Interviewer: What is the target?

Designer: It is a tail fiber protein from Cyanophyceae, possibly just one domain of it. The binder is a 72-residue minibinder.

Interviewer: The target sequence is MTQETETNLETTALPVIQGVPIGTILPYGGDVYASSVRVSLANQGWLVCDGEQYDVTDYPDLSQVIGFFFGGNLRNQFNVPDLRGMFLRGVDGGAGKDPDAKSRVALVNGGNTGDNVGSYQQDEFKTHNHKIMLWPRSFRGADGDDKPYDNQGSVDGSTSDSGGNETRPKNIYVNYIIKAKNV

The starting binder is MKARINEKGEYVIEITAEHEGKTYTYTFTFKEEELQEAYLELRRKIAEFPQEFGREIFFMFLEALEIADKLA

The predicted pose of the binder on its target:
């Protein structure tokens, strides 16, 4: 039995709209733990940036654009970025705004280092110091007298811990997705 | 493309491709541990071209590397 009341496939298919370039990374507010959401994203040409490994032949355009920047086996499997829990930063590219651009490391085996897309940089404090005066500790010298001024060793101390587990601004979680195919 | 392992045990990969009537030849010589740097150089070379041609060059390199792996 044929379906005679249905519109043709052309009316049910969206016209080809030139989308964003392959490799574009966008924030996404949906719940990517739901498999139906991931399938819907994949059908629209988007992958979740969760570090998943894909065959280069399954995503030829994406693999050409991002290669092994975010890891892979450097042969036939490449990773999408793993952006879970990450802040993004523009590549310095010689601008001099990241003074440690050359020392950036690979997050995942096979990924990029240095001033290149995909490299990782851990959080850190900017260099600082504080001058303090410490009272010399009394100690018993060779002649048995105590002098605050007669220091034969250093006085070491430490403060109570301050802060949390990382250095970070206020933030709000979103997921990240990457354009992998034109559909 | 051509792929071989030289006397030093290095990969030697030659890519030849045509674009708009011109022939382009690229040769990469590297040790296994230098493969990541080779991909950076490859990416910089193909960035000068349209995406379709760049994809062709990228996959030629992958194919040549697969062939060279069988020779190693």
């Amino acid at each position: 039995m044929t379906q005679e009341t249905e519109t043709n496939l052309e009316t049910t298919a969206l016209p080809v709209i030139q989308g964003v370039p392959i490799g574009t990374i966008l924030p996404y507010g949906g719940d990517v733990y739901a498999s139906s959401v991931r399938v819907s994203l994949a059908n629209q040409g988007w992958l979740v940036c969760d570090g998943e490994q894909y065959d280069v032949t399954d995503y030829p355009d994406l693999s050409q654009v991002i290669g092994f920047f975010f890891g892979g086996n450097l042969r036939n499997q490449f990773n999408v970025p793993d952006l879970r829990g990450m802040f993004l930063r523009g590549v310095d590219g010689g601008a001099g705004k990241d003074p440690d651009a050359k020392s950036r490391v690979a997050l995942v085996n096979g990924g990029n280092t240095g001033d290149n897309v995909g490299s990782y940089q851990q959080d850190e404090f900017k260099t600082h110091n504080h001058k303090i005066m410490l009272w010399p500790r009394s100690f018993r010298g060779a002649d048995g007298d105590d002098k605050p001024y007669d220091n034969q060793g250093s006085v070491d101390g430490s403060t109570s811990d301050s802060g949390g587990n990382e250095t970070r601004p206020k933030n709000i979680y979103v997921n990240y997705i990457i354009k992998a195919k034109n559909v | 493309m051509k792929a071989r392992i030289n006397e030093k045990g290095e990969y030697v990969i030659e890519i030849t491709a045509e674009h708009e009537g011109k022939t382009y030849t690229y040769t990469f010589t590297f040790k296994e541990e230098e493969l990541q740097e080779a991909y950076l150089e490859l990416r910089r070379k193909i960035a000068e071209f349209p995406q379709e041609f760049g994809r062709e060059i990228f996959f030629m390199f992958l194919e040549a590397l697969e062939i060279a792996d069988k020779l190693a």

Where do they meet?

Designer: The target's site combines a helical stretch, including Val56, Pro60, Asp61 and Gln64, with loops carrying Phe68, Phe69, Leu74, Arg75 and Gly110 to Asn112. The binder's first helix lies mainly against the loops, while its second covers the helical stretch and reaches Arg75. All structures and binding outcomes here come from computation, not measurement.

Interviewer: Is the variant with binder glutamate 32 changed to arginine predicted to bind more strongly?

Designer: No, it is predicted to be far weaker. Glu32 sits in a binder loop and forms a salt bridge with the target's Arg75. With arginine there, no reliable bound arrangement emerges. The likely trouble is that the mutation sets one positive charge against another.

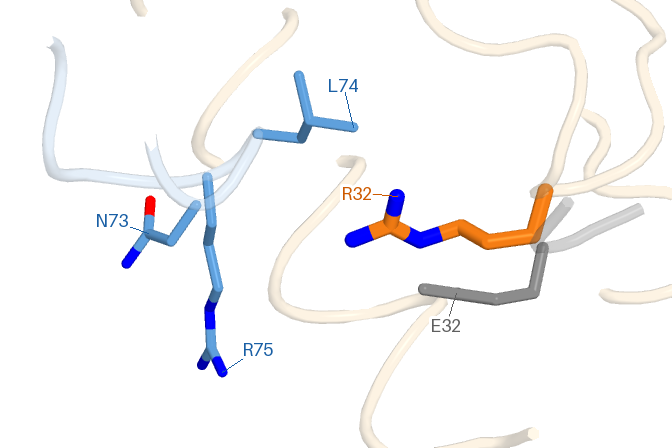
Glutamate 32 to arginine near the target's Asn73, Leu74 and Arg75, with the old side chain gray, the new one orange and target residues blue. Each close-up shows one of several predicted models, with close polar atoms joined by dashes; the text follows the consensus of the predictions, so the two can differ.

Interviewer: Would you expect leucine 40 to lysine to loosen the binder's hold?

Designer: No, the predicted hold is about unchanged. Leu40, on the first helix, only grazes the target's Asn112 and Asn116. Lysine forms a hydrogen bond with Asn116, but such a bond may gain little when water is an equally good partner. We keep leucine.

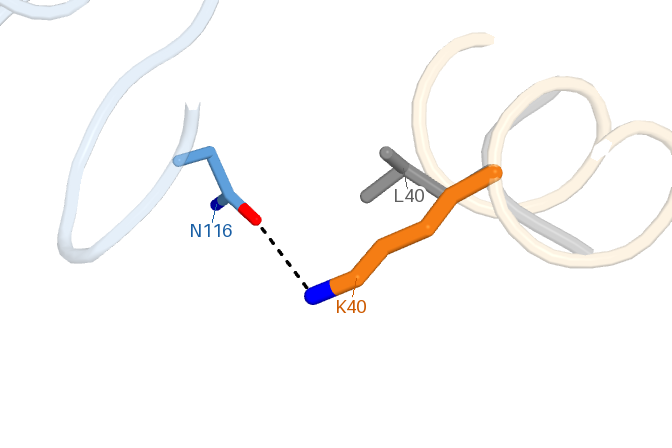
Leucine 40 to lysine beside the target's Asn116, with the old binder laid onto the new pose.

Interviewer: Is glutamate 32 to leucine better, worse or the same as the parent sequence?

Designer: About the same, by prediction. The salt bridge disappears and leucine hardly reaches the target's Arg75. So that bridge seems dispensable, which suggests arginine's problem here is its added charge or length. The parent sequence keeps glutamate.

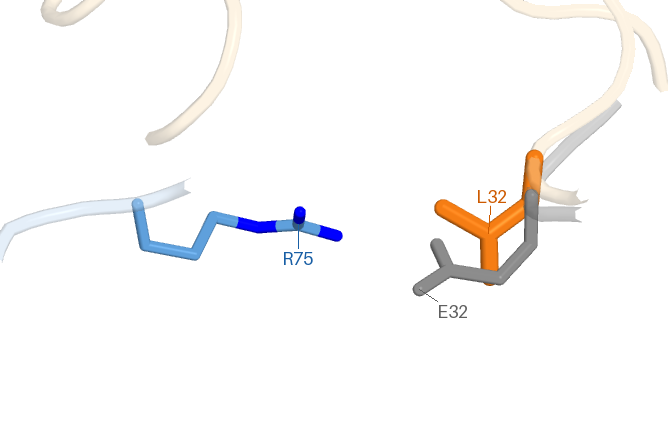
Glutamate 32 to leucine beside the target's Arg75.

Interviewer: Rate leucine 62 to tyrosine: helps, hurts or neutral?

Designer: It hurts predicted binding severely. Leu62, on the second helix, nestles against the target's Val56 and Phe68. The variant has no dependable modelled position on the target, so I can only infer that a large ring with a polar hydroxyl fits this greasy spot poorly.

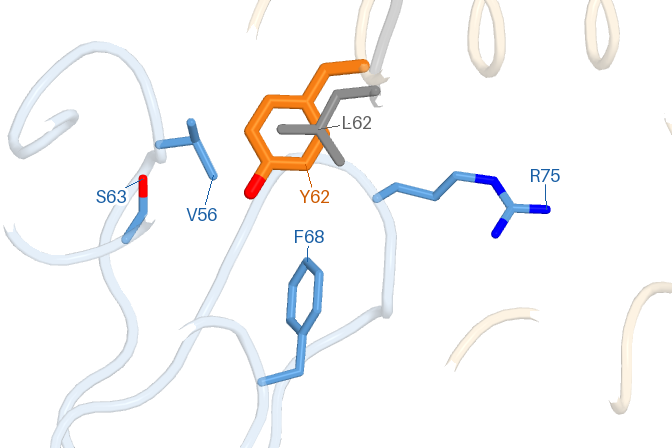
Leucine 62 to tyrosine, with the target's Val56, Ser63, Phe68 and Arg75.

Interviewer: Does phenylalanine 58 to glutamine make a stronger binder?

Designer: No, a weaker one in the predictions. Phe58, also on the second helix, lays its ring against the target's Ser63 and Gln64. With glutamine, the placement of the binder becomes uncertain. Those target residues are polar, but a broad, flat ring probably covers them better than a flexible amide does.

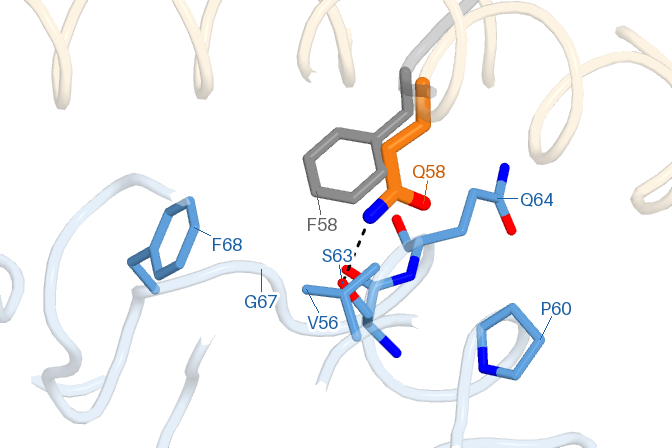
Phenylalanine 58 to glutamine, with the target's Val56, Pro60, Ser63, Gln64, Gly67 and Phe68.

Interviewer: Would you expect leucine 62 to valine to loosen the hold?

Designer: Yes, the computed hold loosens, though less than with tyrosine. Again there is no trustworthy bound structure. Valine is hydrophobic but shorter, so it may fall short of the target's Val56 and Phe68, and it suits a helix less well. With both larger and smaller replacements losing, leucine's size and shape seem to matter.

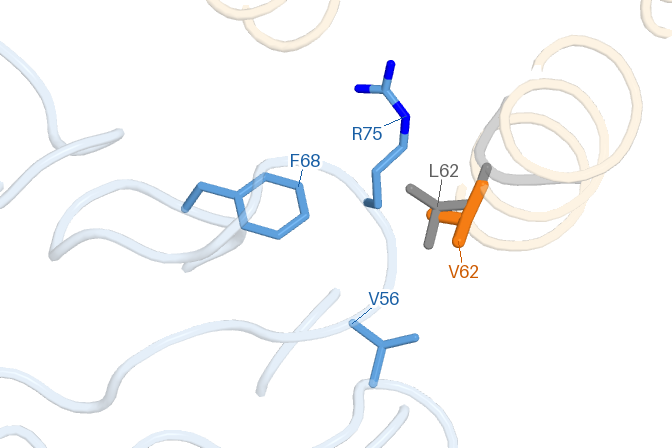
Leucine 62 to valine, with the target's Val56, Phe68 and Arg75.

Interviewer: How does glutamine 51 to leucine compare with the parent sequence?

Designer: It is predicted to be far better. Gln51, on the second helix, only brushes the target's Ile22, Asp61, Gln64 and Val65, whereas leucine settles against Asp61. Elsewhere, the binder's Gln36 gains a hydrogen bond to the backbone of target Phe68, and its Leu40 meets target Phe69. A nonpolar side chain at this partly hydrophobic spot may help the whole binder seat more closely. This variant becomes the parent sequence.

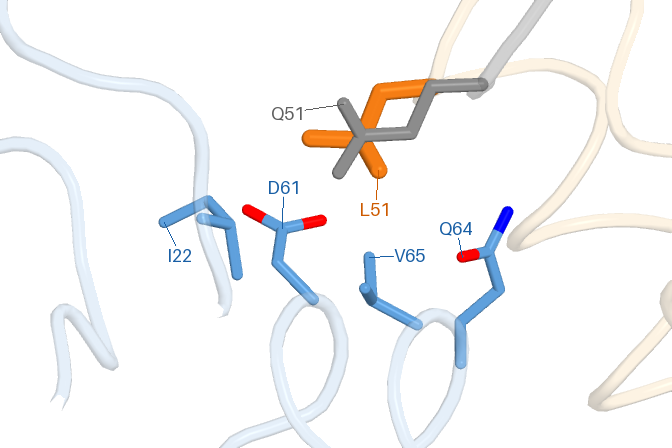
Glutamine 51 to leucine, with the target's Ile22, Asp61, Gln64 and Val65.

Interviewer: Does glutamine 36 to histidine help, hurt or make no difference?

Designer: It hurts modelled binding badly. From the first helix, Gln36 hydrogen bonds to the target's Asn112 and to the backbone of Phe68, Gly110 and Gly111. Histidine keeps these except the bond to Phe68, and it leans on Gly111. The binder's Arg55 also loses its packing against target Asp61. Perhaps a rigid ring cannot span these loops as glutamine does, though the changes look modest for so large a drop.

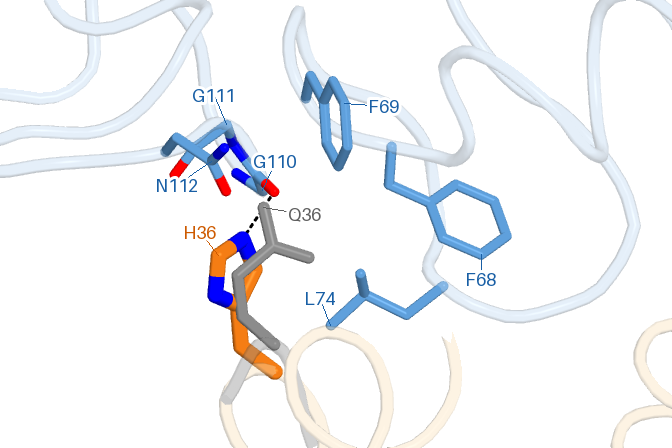
Glutamine 36 to histidine, with the target's Phe68, Phe69, Leu74, Gly110, Gly111 and Asn112.

Interviewer: Is the leucine 51 to isoleucine variant a stronger binder?

Designer: No, it is expected to bind about as well. Isoleucine keeps the contact with target Asp61, adds Ile22 and Val65, and hydrogen bonds through its backbone to Gln64. The binder's Arg43 gains packing with target Val65, but its Tyr11 loses a hydrogen bond to target Arg75 and its Leu62 slips off target Phe68. These shifts may cancel. Either hydrophobic side chain seems to serve, and leucine stays.

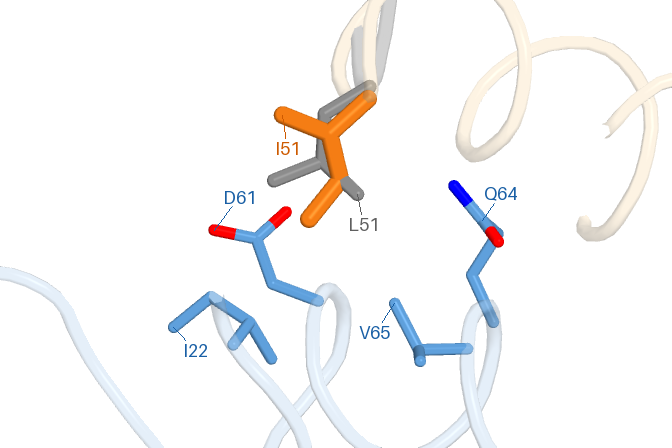
Leucine 51 to isoleucine, with the target's Ile22, Asp61, Gln64 and Val65.

Interviewer: Would you expect tyrosine 39 to methionine to loosen the hold?

Designer: Yes, the predicted hold loosens sharply. Tyr39, on the first helix, rests against the target's Phe68 and Leu74 and hydrogen bonds to the Leu74 backbone. Methionine touches both residues but has no hydroxyl for that bond. The binder's Gln36 also loses its bond to the Phe68 backbone, and a new contact between its Leu62 and target Arg75 does not compensate. Hydrophobic contact alone appears insufficient here.

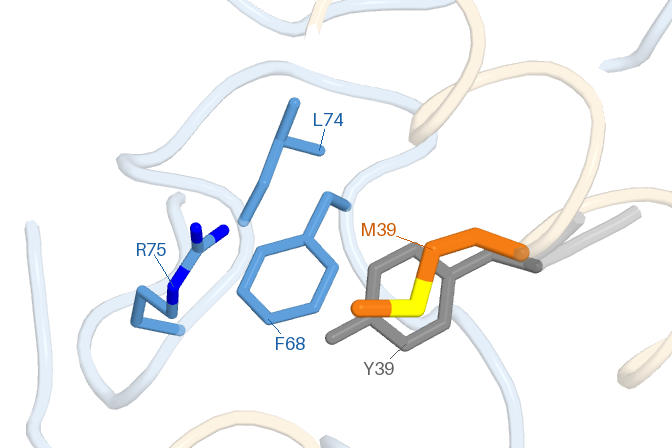
Tyrosine 39 to methionine, with the target's Phe68, Leu74 and Arg75.

Interviewer: Is isoleucine 15 to valine better, worse or the same?

Designer: Better, as computed. This position is on the binder's second strand, and neither side chain makes lasting contact with the target. The accompanying shifts at binder Arg43, Tyr11 and Leu62 match those in the neutral Ile51 variant, so they do not explain the gain. An effect on the binder's own fold is possible. Val15 joins Leu51 in the parent sequence.

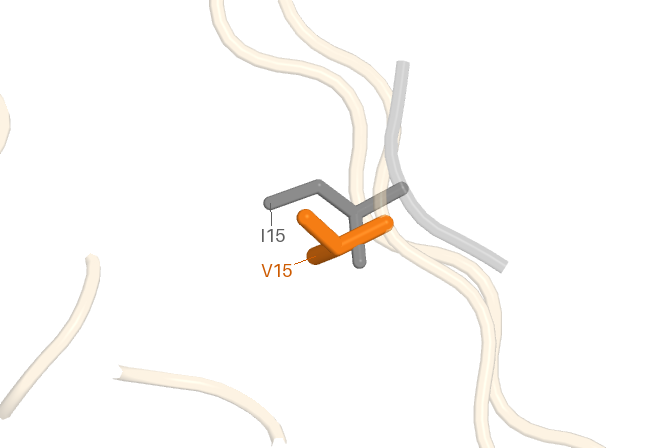
Isoleucine 15 to valine, with no target residue close enough to be drawn.

Interviewer: How do you rate arginine 55 to histidine?

Designer: It hurts predicted binding greatly. Arg55, on the second helix, runs along the target's Pro60, Asp61 and Gln64 and forms a salt bridge with Asp61. Histidine, shorter and mostly uncharged, retains only Pro60. The binder's Ile46 picks up target Gln64, but its Leu40, Leu51 and Phe59 lose contacts with target Asn116, Gln64 and Thr57, respectively. Both reach and charge probably matter.

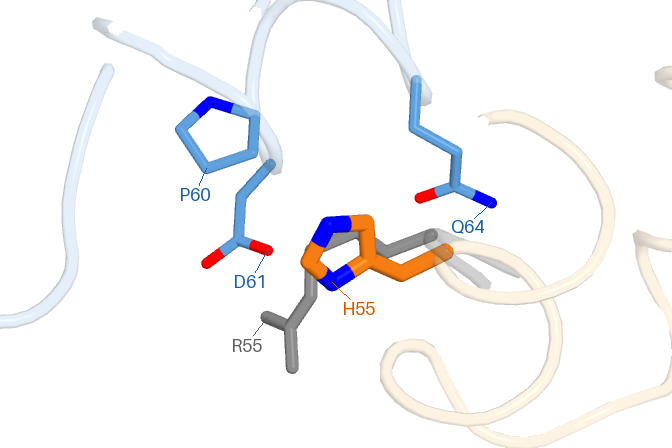
Arginine 55 to histidine, with the target's Pro60, Asp61 and Gln64.

Interviewer: Does aspartate 69 to asparagine give a stronger binder?

Designer: No, a much weaker one by prediction. Asp69, late in the second helix, forms a salt bridge with the target's Arg75. Asparagine is similar in size but neutral, and makes only glancing contact. The binder's Leu62 regains target Phe68, yet the variant still loses, which points to the missing charge. This bridge seems much more important than the one from binder Glu32.

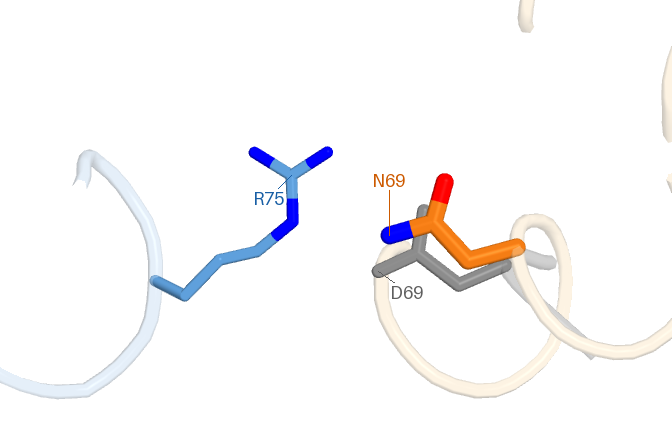
Aspartate 69 to asparagine beside the target's Arg75.

Interviewer: Would you expect leucine 40 to isoleucine to loosen the hold?

Designer: No, the modelled hold tightens. In the parent sequence, Leu40 now lies against the target's Phe69 and Asn116. Isoleucine trades Phe69 for Asn112, and the binder's Arg55 gains a backbone hydrogen bond to target Gln64. Since lysine's hydrogen bond brought no gain in an earlier parent sequence, shape may count for more than polarity here. Ile40 is carried forward.

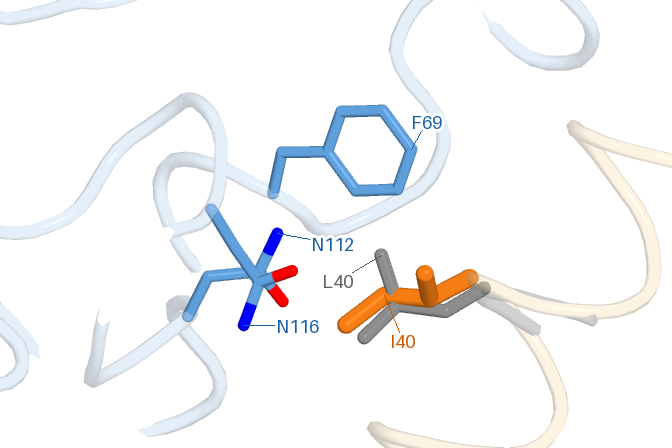
Leucine 40 to isoleucine, with the target's Phe69, Asn112 and Asn116.

Interviewer: Is isoleucine 67 to valine better, worse or the same as the parent sequence?

Designer: About the same in predicted binding. This position is on the second helix, but neither residue engages the target consistently, so losing a methyl group plausibly matters little. Isoleucine stays.

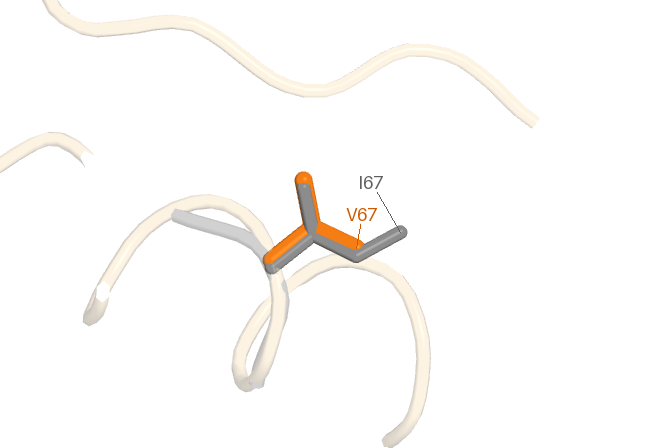
Isoleucine 67 to valine, with no target residue near enough to be drawn.

Interviewer: Which design comes out best overall?

Designer: The one combining glutamine 51 to leucine, isoleucine 15 to valine and leucine 40 to isoleucine. It is predicted to bind far better than the start, with a confidently modelled interface.

Its sequence is MKARINEKGEYVIEVTAEHEGKTYTYTFTFKEEELQEAYIELRRKIAEFPLEFGREIFFMFLEALEIADKLA

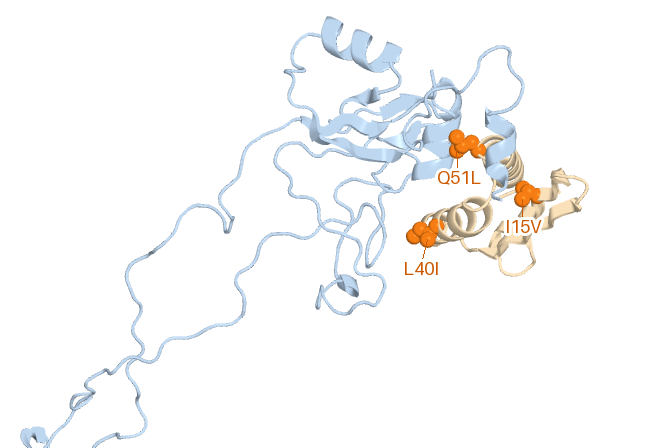
The whole final complex, with the target pale blue, the binder pale orange and the side chains that differ from the start as orange spheres.

Interviewer: So what does this target want from a binder?

Designer: On the first helix, the predictions favor Gln36 reaching the target's glycine loop, Tyr39 pairing its ring with a hydrogen bond at target Leu74, and Ile40 against target Asn112 and Asn116. On the second, they favor leucine or isoleucine at 51, aromatic Phe58 over target Ser63 and Gln64, and Leu62 against target Val56. They also favor complementary charges, with binder Arg55 facing Asp61 and binder Asp69 facing Arg75. Away from the interface, they prefer valine at 15. The binder's Leu35, Arg43, Phe59 and Leu65 also make contact, but no variant tests them.

The predictions argue against arginine at binder position 32, removing the charge at 55 or 69, resizing Leu62, and replacing Gln36, Tyr39 or Phe58 with side chains that supply only part of their fit.